A glutamate on one of the target's helices offers its carboxylate to the starting nanobody's CDR2 loop, beside a nonpolar patch of proline, leucine and isoleucine. The target is a PadR family transcriptional regulator from a Candidatus Bathyarchaeota archaeon. All structures and binding effects here are model predictions, not experimental findings.

Target sequence: MDLLILVEISRTPLISGYDIIVAFQRKFNLFISPGTVYSTLYRLERDGLIRGEERKRKRVYILTSKGEEFVRRISILQENFNFILSKILVKAR

Starting nanobody: QVQLVETGGGLVQPGGSLRLSCTASGFSISGAASTWYRQAPGKQRELVAVILGLSGVTNYTDSVRGRFTISRDNTKNMVYLQMNSLKPEDTAVYYCNVEGADSWGQGTQVTVSS

Co-folded model of the target and the binder:
């Protein structure tokens, strides 16, 4: 859950929690409860990965440098894993 | 000492353009998210534009989208806000903020009046 929300915020800075819920349904056909999304946003902000701001009637978010670095590190780890997996699959042929 | 200094404000006619600059000293803006805010008299400070520190992805509040452009120059340690097609509603004091800076500068006054 954390990574999906962080990636969505990275692509659309100033996104609200409601917009994240709509984006997950629209892009991935995922129905995530609002409570799960908002509790995750609260924890990510507490941990310093995102920063929220009040904007009239809603709270909007951006990634901090810590949040951007976290997303980048996970992407690097996934690339390394995919590289290792591809070598294993090639050997199995 | 971390400091942020906004410049480039002024009086301009509706439809005019201004370019705001934010000079950071005492730290590097590289890798840090940068944000422009504005505050009109009697109103709350509102976010105008953001640029993410690593990716450089930008976004804007709806009222300025398509008219304003945030950018930065890491080598000059500066953040910019290009403001085109200015409207009287854009009249405000404009402030920059950079992630890791704990203080606000004095801001720069933008006045759009016929």

Numbering runs sequentially along each chain. The glutamate is target Glu68, and the patch is target Pro13, Leu14 and Ile62. Every substitution is made in the binder, and each round is compared with the parent, the best design so far.

Q: In CDR1, Gly31 grazes target Ser65. In CDR2, Leu54 lies against target Glu68 and Glu69, its backbone hydrogen-bonded to Glu68. What happens to binding with p.Gly31Tyr/p.Leu54Asn?

A: Predicted binding gets weaker, and the variant cannot be placed reliably. Added bulk at 31 or lost nonpolar surface at 54 could be responsible.

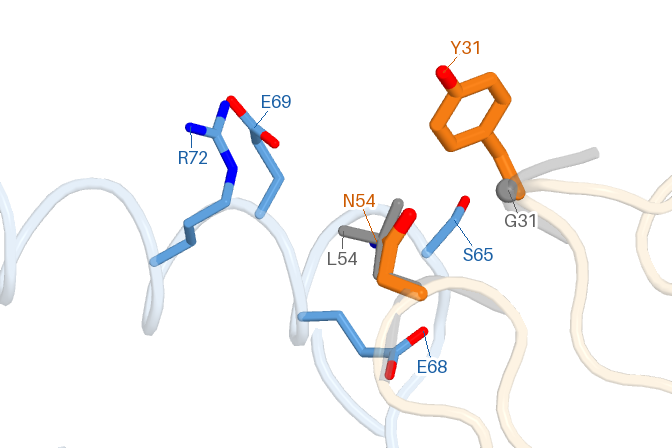
p.Gly31Tyr/p.Leu54Asn near target Ser65, Glu68 and Glu69, with old side chains gray, new ones orange and target residues blue. Here and below, any dashes link polar atoms that lie close in one sampled model; the text goes by what most predictions agree on, which may be fewer bonds.

Q: Binder Leu52 touches target Ser10, Pro13 and Glu68, while Val57 rests on Pro13. Is p.Leu52Ile/p.Val57Ala likely to strengthen binding?

A: No, it is predicted to weaken it greatly, leaving the pose uncertain. Branching nearer the backbone at 52 and trimming 57 may both spoil the fit around target Pro13.

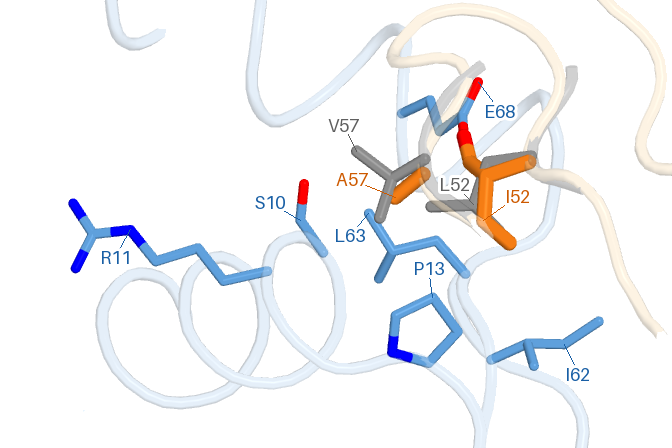
p.Leu52Ile/p.Val57Ala near target Ser10, Pro13 and Glu68.

Q: Binder Leu52 has those same contacts, and Gly56 has no lasting ones. What consequence does p.Leu52Met/p.Gly56Leu have?

A: Modelled binding becomes stronger, and this is the new parent. Met52 gives up target Ser10 but reaches Ile62 and Leu63, while Leu56 makes no lasting contact. The flexible methionine probably fits better, although binder Thr35 and Tyr37 lose their hydrogen bonds to target Arg51.

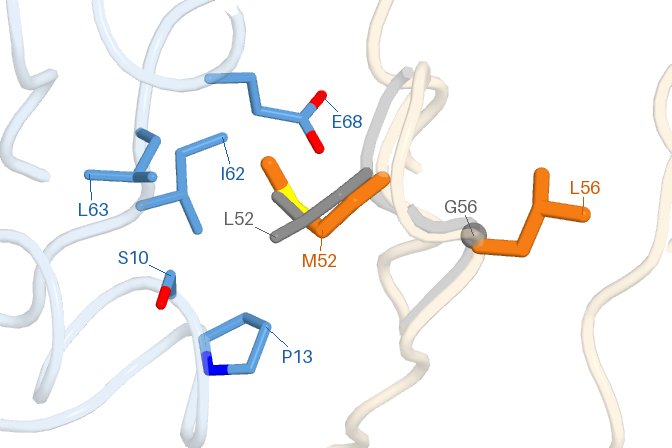
p.Leu52Met/p.Gly56Leu with target Pro13, Ile62, Leu63 and Glu68.

Q: Ala33 in CDR1 just brushes target Ile62. Rate p.Ala33Asp: helps, hurts, or neutral?

A: It hurts badly in the prediction, and no dependable pose emerges. A carboxylate beside isoleucine would probably shed water without gaining a partner.

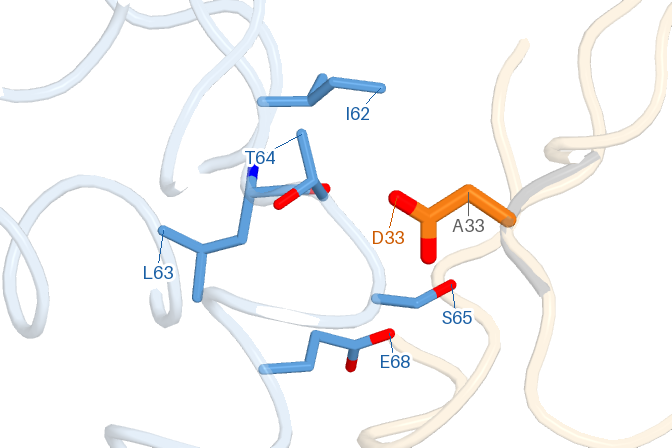
p.Ala33Asp overlaid on the parent's pose, near target Ile62 and Thr64.

Q: Binder Ser55 hydrogen-bonds to target Glu68 through both backbone and side chain. What happens if we go with p.Ser55Thr?

A: Nothing really; predicted binding is roughly unchanged, so serine stays. Threonine keeps the hydroxyl and the same bonds, and its methyl seems to add little.

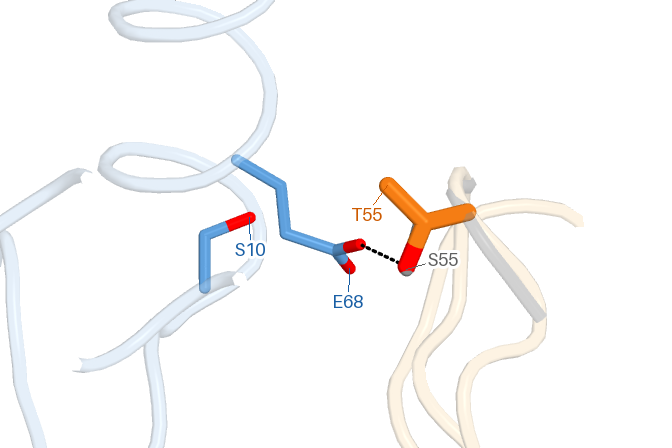
p.Ser55Thr with target Ser10 and Glu68.

Q: Val50 in CDR2 sits against target Leu14. Is p.Val50Trp likely to strengthen binding?

A: No, computed binding is far weaker and the placement unreliable. The patch is nonpolar, but an indole is probably too large for the space.

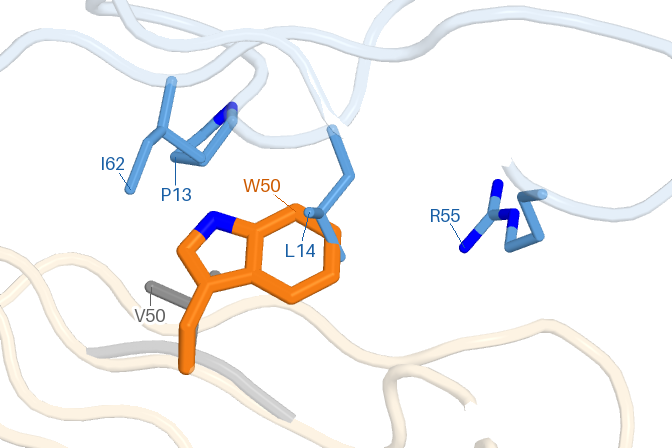
p.Val50Trp overlaid on the parent's pose, near target Pro13, Leu14 and Ile62.

Q: Binder Ala33 still only skims target Ile62. What consequence does p.Ala33Pro have?

A: Predicted binding becomes stronger, so Pro33 joins the parent. Its ring settles against target Ile62, Thr64 and Ser65, plausibly filling the gap without adding charge and perhaps stiffening CDR1.

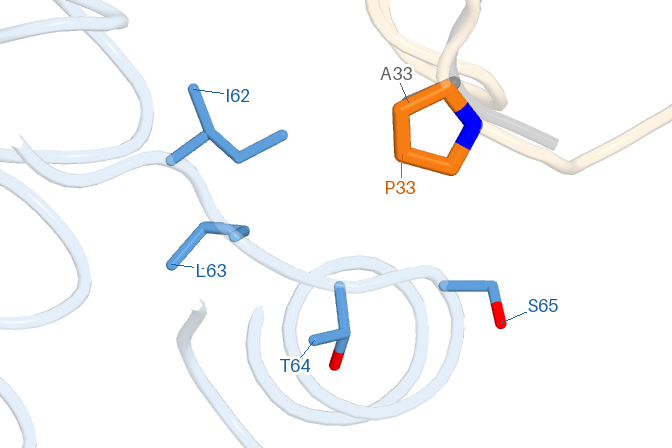
p.Ala33Pro with target Ile62, Thr64 and Ser65.

Q: Binder Val50 now contacts target Leu14 and Ile62, and Asn59 leans on target Pro13 and hydrogen-bonds to its backbone. Does p.Val50Met/p.Asn59Gly help, hurt, or neither?

A: It hurts greatly in the model. Met50 adds target Pro13 and binder Leu47 meets target Glu53, but Gly59 loses the hydrogen bond and only grazes Leu14. Binder Pro33 and Met52 also slip off target Ile62. Crowding by Met50 or loss of the asparagine anchor could explain it.

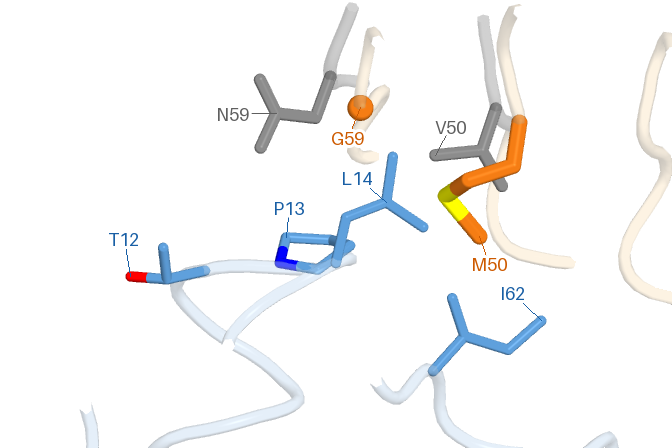
p.Val50Met/p.Asn59Gly with target Pro13, Leu14 and Ile62.

Q: The backbone of binder Gly53 hydrogen-bonds to target Glu68. Glu99 in CDR3 lies against target Thr64 and Ser65, bonding to the serine's backbone and side chain. What happens with p.Gly53Leu/p.Glu99Thr?

A: Predicted binding gets much weaker, with no trustworthy pose. Leucine may distort the CDR2 turn, and threonine may be too short to reach target Ser65.

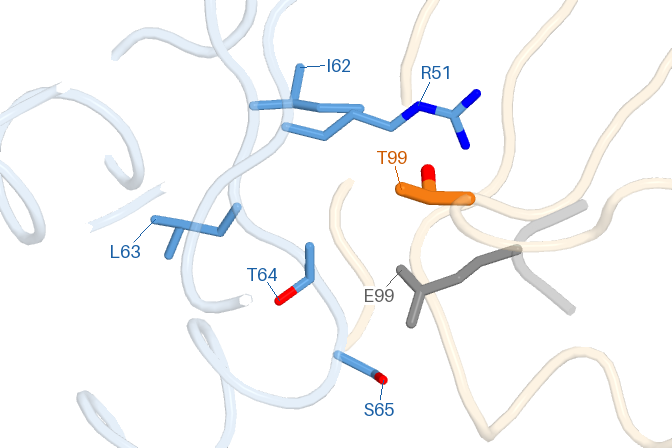
p.Glu99Thr near target Thr64 and Ser65.

Q: Binder Leu54 covers target Glu68 and Glu69, and Glu99 holds target Ser65. Is p.Leu54Gln/p.Glu99Ser likely to strengthen binding?

A: No, a large loss is predicted, and the pose is unresolved. Both replacements can hydrogen-bond, but glutamine is less greasy than leucine, and serine lacks glutamate's reach and charge. Either might matter.

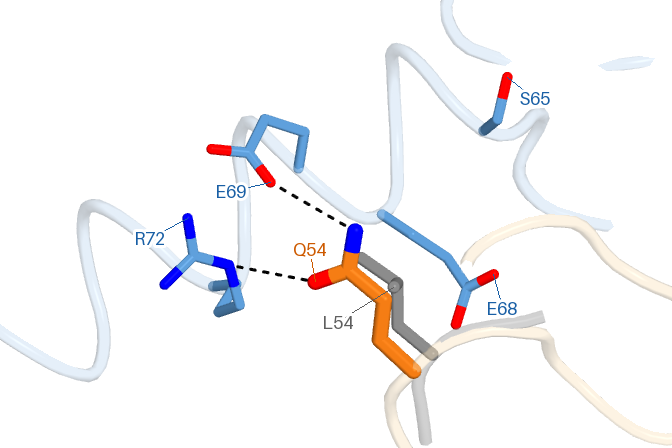
p.Leu54Gln near target Glu68, Glu69 and Arg72.

Q: Binder Gly53 and Leu54 both offer backbone hydrogen bonds to target Glu68. What consequence does p.Gly53Arg/p.Leu54Thr have?

A: Computed binding becomes far weaker, and the binder finds no convincing position. Arginine might seem suited to an acidic helix, but either substitution could disturb the loop shape that aims those bonds.

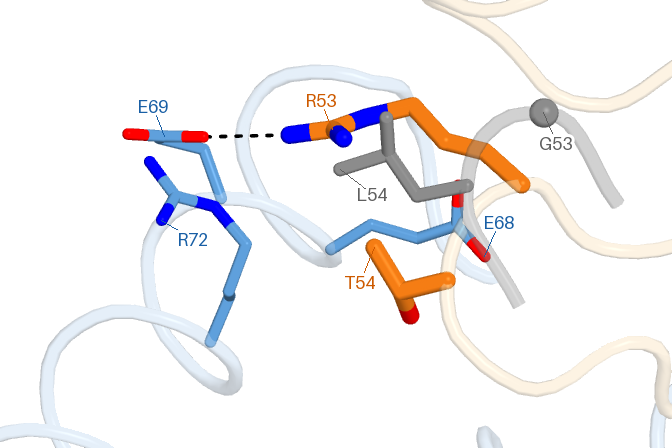
p.Gly53Arg/p.Leu54Thr near target Glu68, Glu69 and Arg72.

Q: Binder Met52 nestles among target Pro13, Ile62, Leu63 and Glu68. Rate p.Met52His: helps, hurts, or neutral?

A: It is about neutral in the prediction, so methionine stays. His52 hydrogen-bonds to the backbones of target Ser10 and Leu63 but leaves Ile62. Binder Leu47 picks up target Glu53, and Val50 picks up Pro13. The gains may simply offset the cost of burying a polar ring.

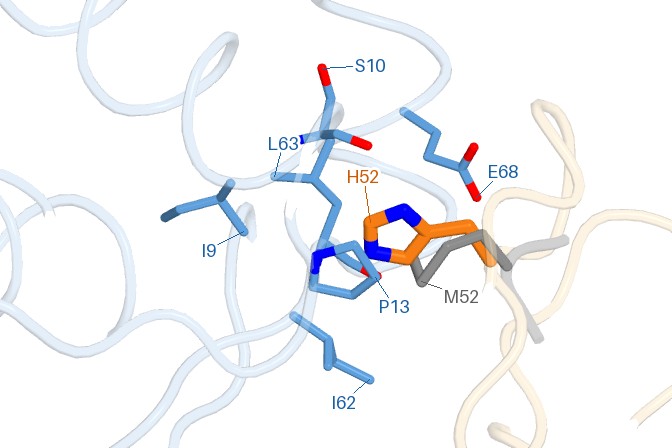
p.Met52His with target Ser10, Pro13, Ile62 and Leu63.

Q: Binder Gly31 lightly touches target Ser65, to which Glu99 is hydrogen-bonded. What happens with p.Gly31Trp/p.Glu99Met?

A: Modelled binding falls steeply, and the pose is in doubt. Methionine has glutamate's length without its hydrogen-bonding oxygens, and tryptophan may crowd CDR1. The effects cannot be separated.

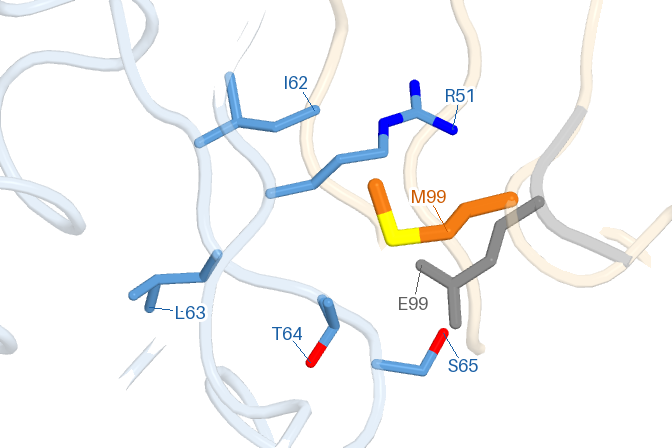
p.Glu99Met near target Thr64 and Ser65.

Q: Binder Gly53 bonds to target Glu68, and Glu99 to target Ser65. Is p.Gly53Glu/p.Glu99Tyr likely to strengthen binding?

A: No, it is expected to weaken it severely, with no reliable placement. The new acid may repel target Glu68, and tyrosine may not fit where glutamate did.

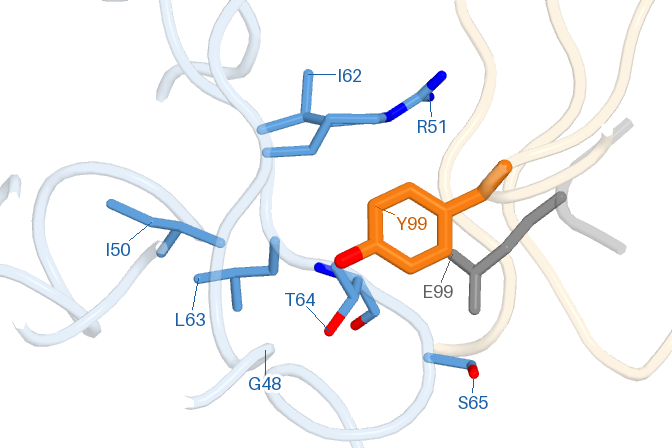
p.Glu99Tyr overlaid on the parent's pose, near target Arg51, Thr64 and Ser65.

Q: Binder Met52 spans target Pro13, Ile62, Leu63 and Glu68. What consequence does the reversion p.Met52Leu have?

A: Predicted binding becomes weaker. Leucine returns to target Ser10 and loses Ile62 and Leu63. With Leu56 still present, this isolates a benefit of methionine, probably its longer reach.

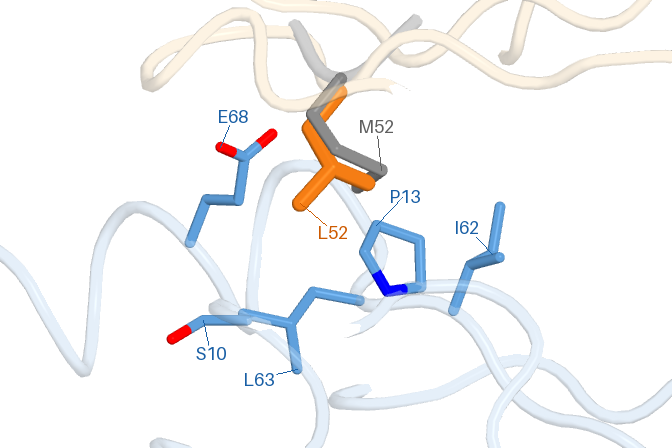
p.Met52Leu with target Ser10, Pro13, Ile62 and Leu63.

Q: Binder Pro33 meets target Ile62, Thr64 and Ser65, and Val57 meets target Pro13. Does p.Pro33Ala/p.Val57Ala help, hurt, or neither?

A: It hurts heavily in the model. Ala33 scarcely reaches target Ile62, Ala57 still touches Pro13, and binder Leu54 loses target Glu69. Removing proline undoes an earlier gain, though the smaller residue at 57 may contribute too.

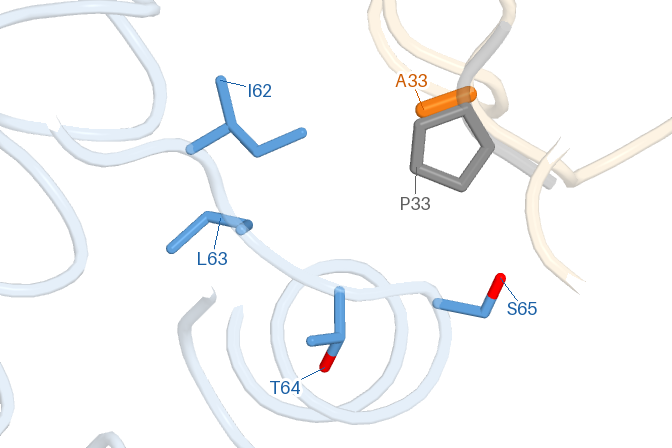
p.Pro33Ala with target Ile62, Thr64 and Ser65.

Q: Binder Gly53 and Ser55 both hydrogen-bond to target Glu68. What happens with p.Gly53Asn/p.Ser55Phe?

A: Predicted binding gets far weaker, and the pose is uncertain. Phenylalanine removes a hydroxyl partner for the carboxylate, and asparagine may strain the turn.

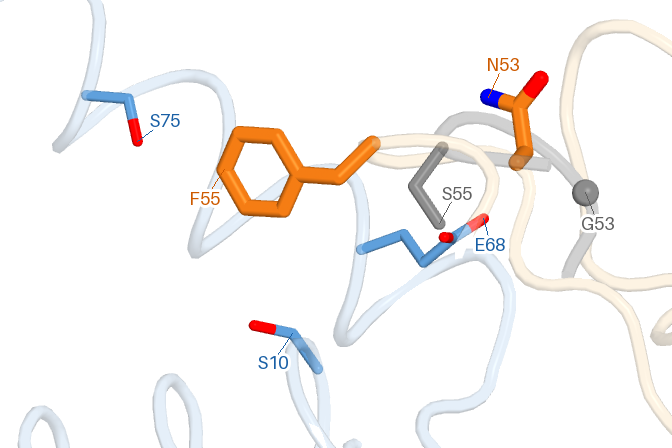
p.Gly53Asn/p.Ser55Phe near target Ser10 and Glu68.

Q: Binder Leu54 rests on target Glu68 and Glu69, with a backbone bond to Glu68. Is p.Leu54Asp likely to strengthen binding?

A: No, the model has it weakening. Asp54 keeps the backbone bond and forms a salt bridge with target Arg72, but loses Glu69 and sets its charge close to Glu68. Repulsion and lost nonpolar contact probably outweigh the bridge.

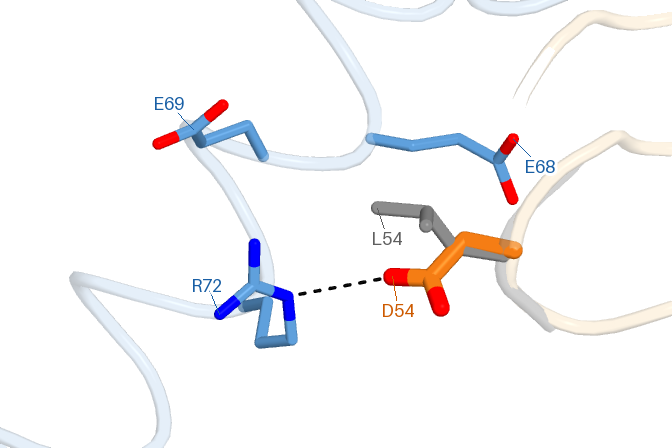
p.Leu54Asp with target Glu68, Glu69 and Arg72.

Q: Ala32 in CDR1 makes no lasting contact with the target. What consequence does p.Ala32Lys have?

A: Predicted binding becomes stronger, and Lys32 is kept. It makes no lasting contact either, and binder Leu54 loses target Glu69, so the contacts do not explain the gain.

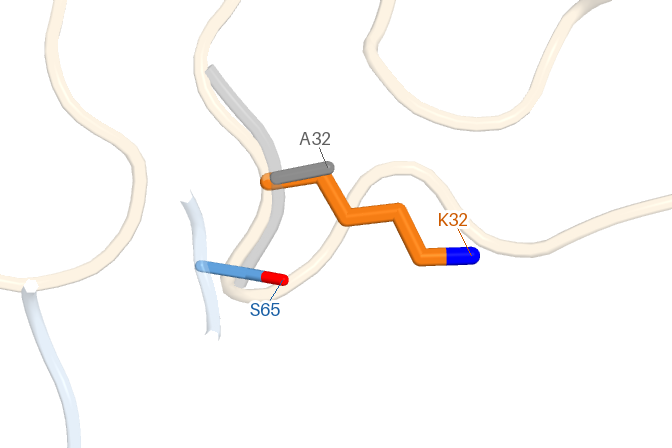
p.Ala32Lys near target Ser65.

The best design overall carries p.Ala32Lys/p.Ala33Pro/p.Leu52Met/p.Gly56Leu. It is predicted to bind far better than the start, with moderate confidence in its interface.

Final nanobody: QVQLVETGGGLVQPGGSLRLSCTASGFSISGKPSTWYRQAPGKQRELVAVIMGLSLVTNYTDSVRGRFTISRDNTKNMVYLQMNSLKPEDTAVYYCNVEGADSWGQGTQVTVSS

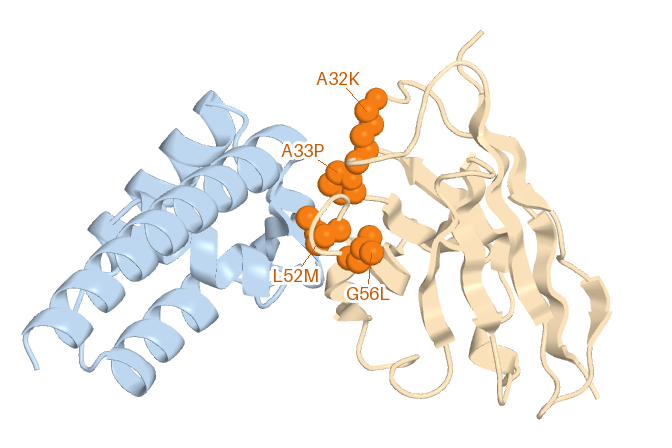
The final complex, with the target pale blue, the binder pale orange and the changed side chains as orange spheres.

The predictions favor a binder that cradles target Glu68 with the backbone of positions 53 to 55 and a small hydroxyl side chain, serine or threonine, at 55. They favor keeping Gly53, Leu54 and, opposite target Ser65, Glu99. Every replacement of these fared worse, although Gly53 and Glu99 were only changed alongside other residues.

Around target Pro13, Leu14 and Ile62, they favor a close fit: proline at binder position 33, compact valine at 50, and methionine at 52, where histidine does about as well. Binder Val57 and Asn59 hold target Pro13, while framework Tyr37, Leu47 and Thr61, never varied, meet target Glu53, Leu14 and Arg55. Lys32 is favored for unclear reasons, and Leu56 has no demonstrated benefit of its own. The predictions argue against aspartate at 33 or 54, tryptophan at 50, and combinations that strip the polar partners from target Ser65, Glu68 or the Pro13 backbone.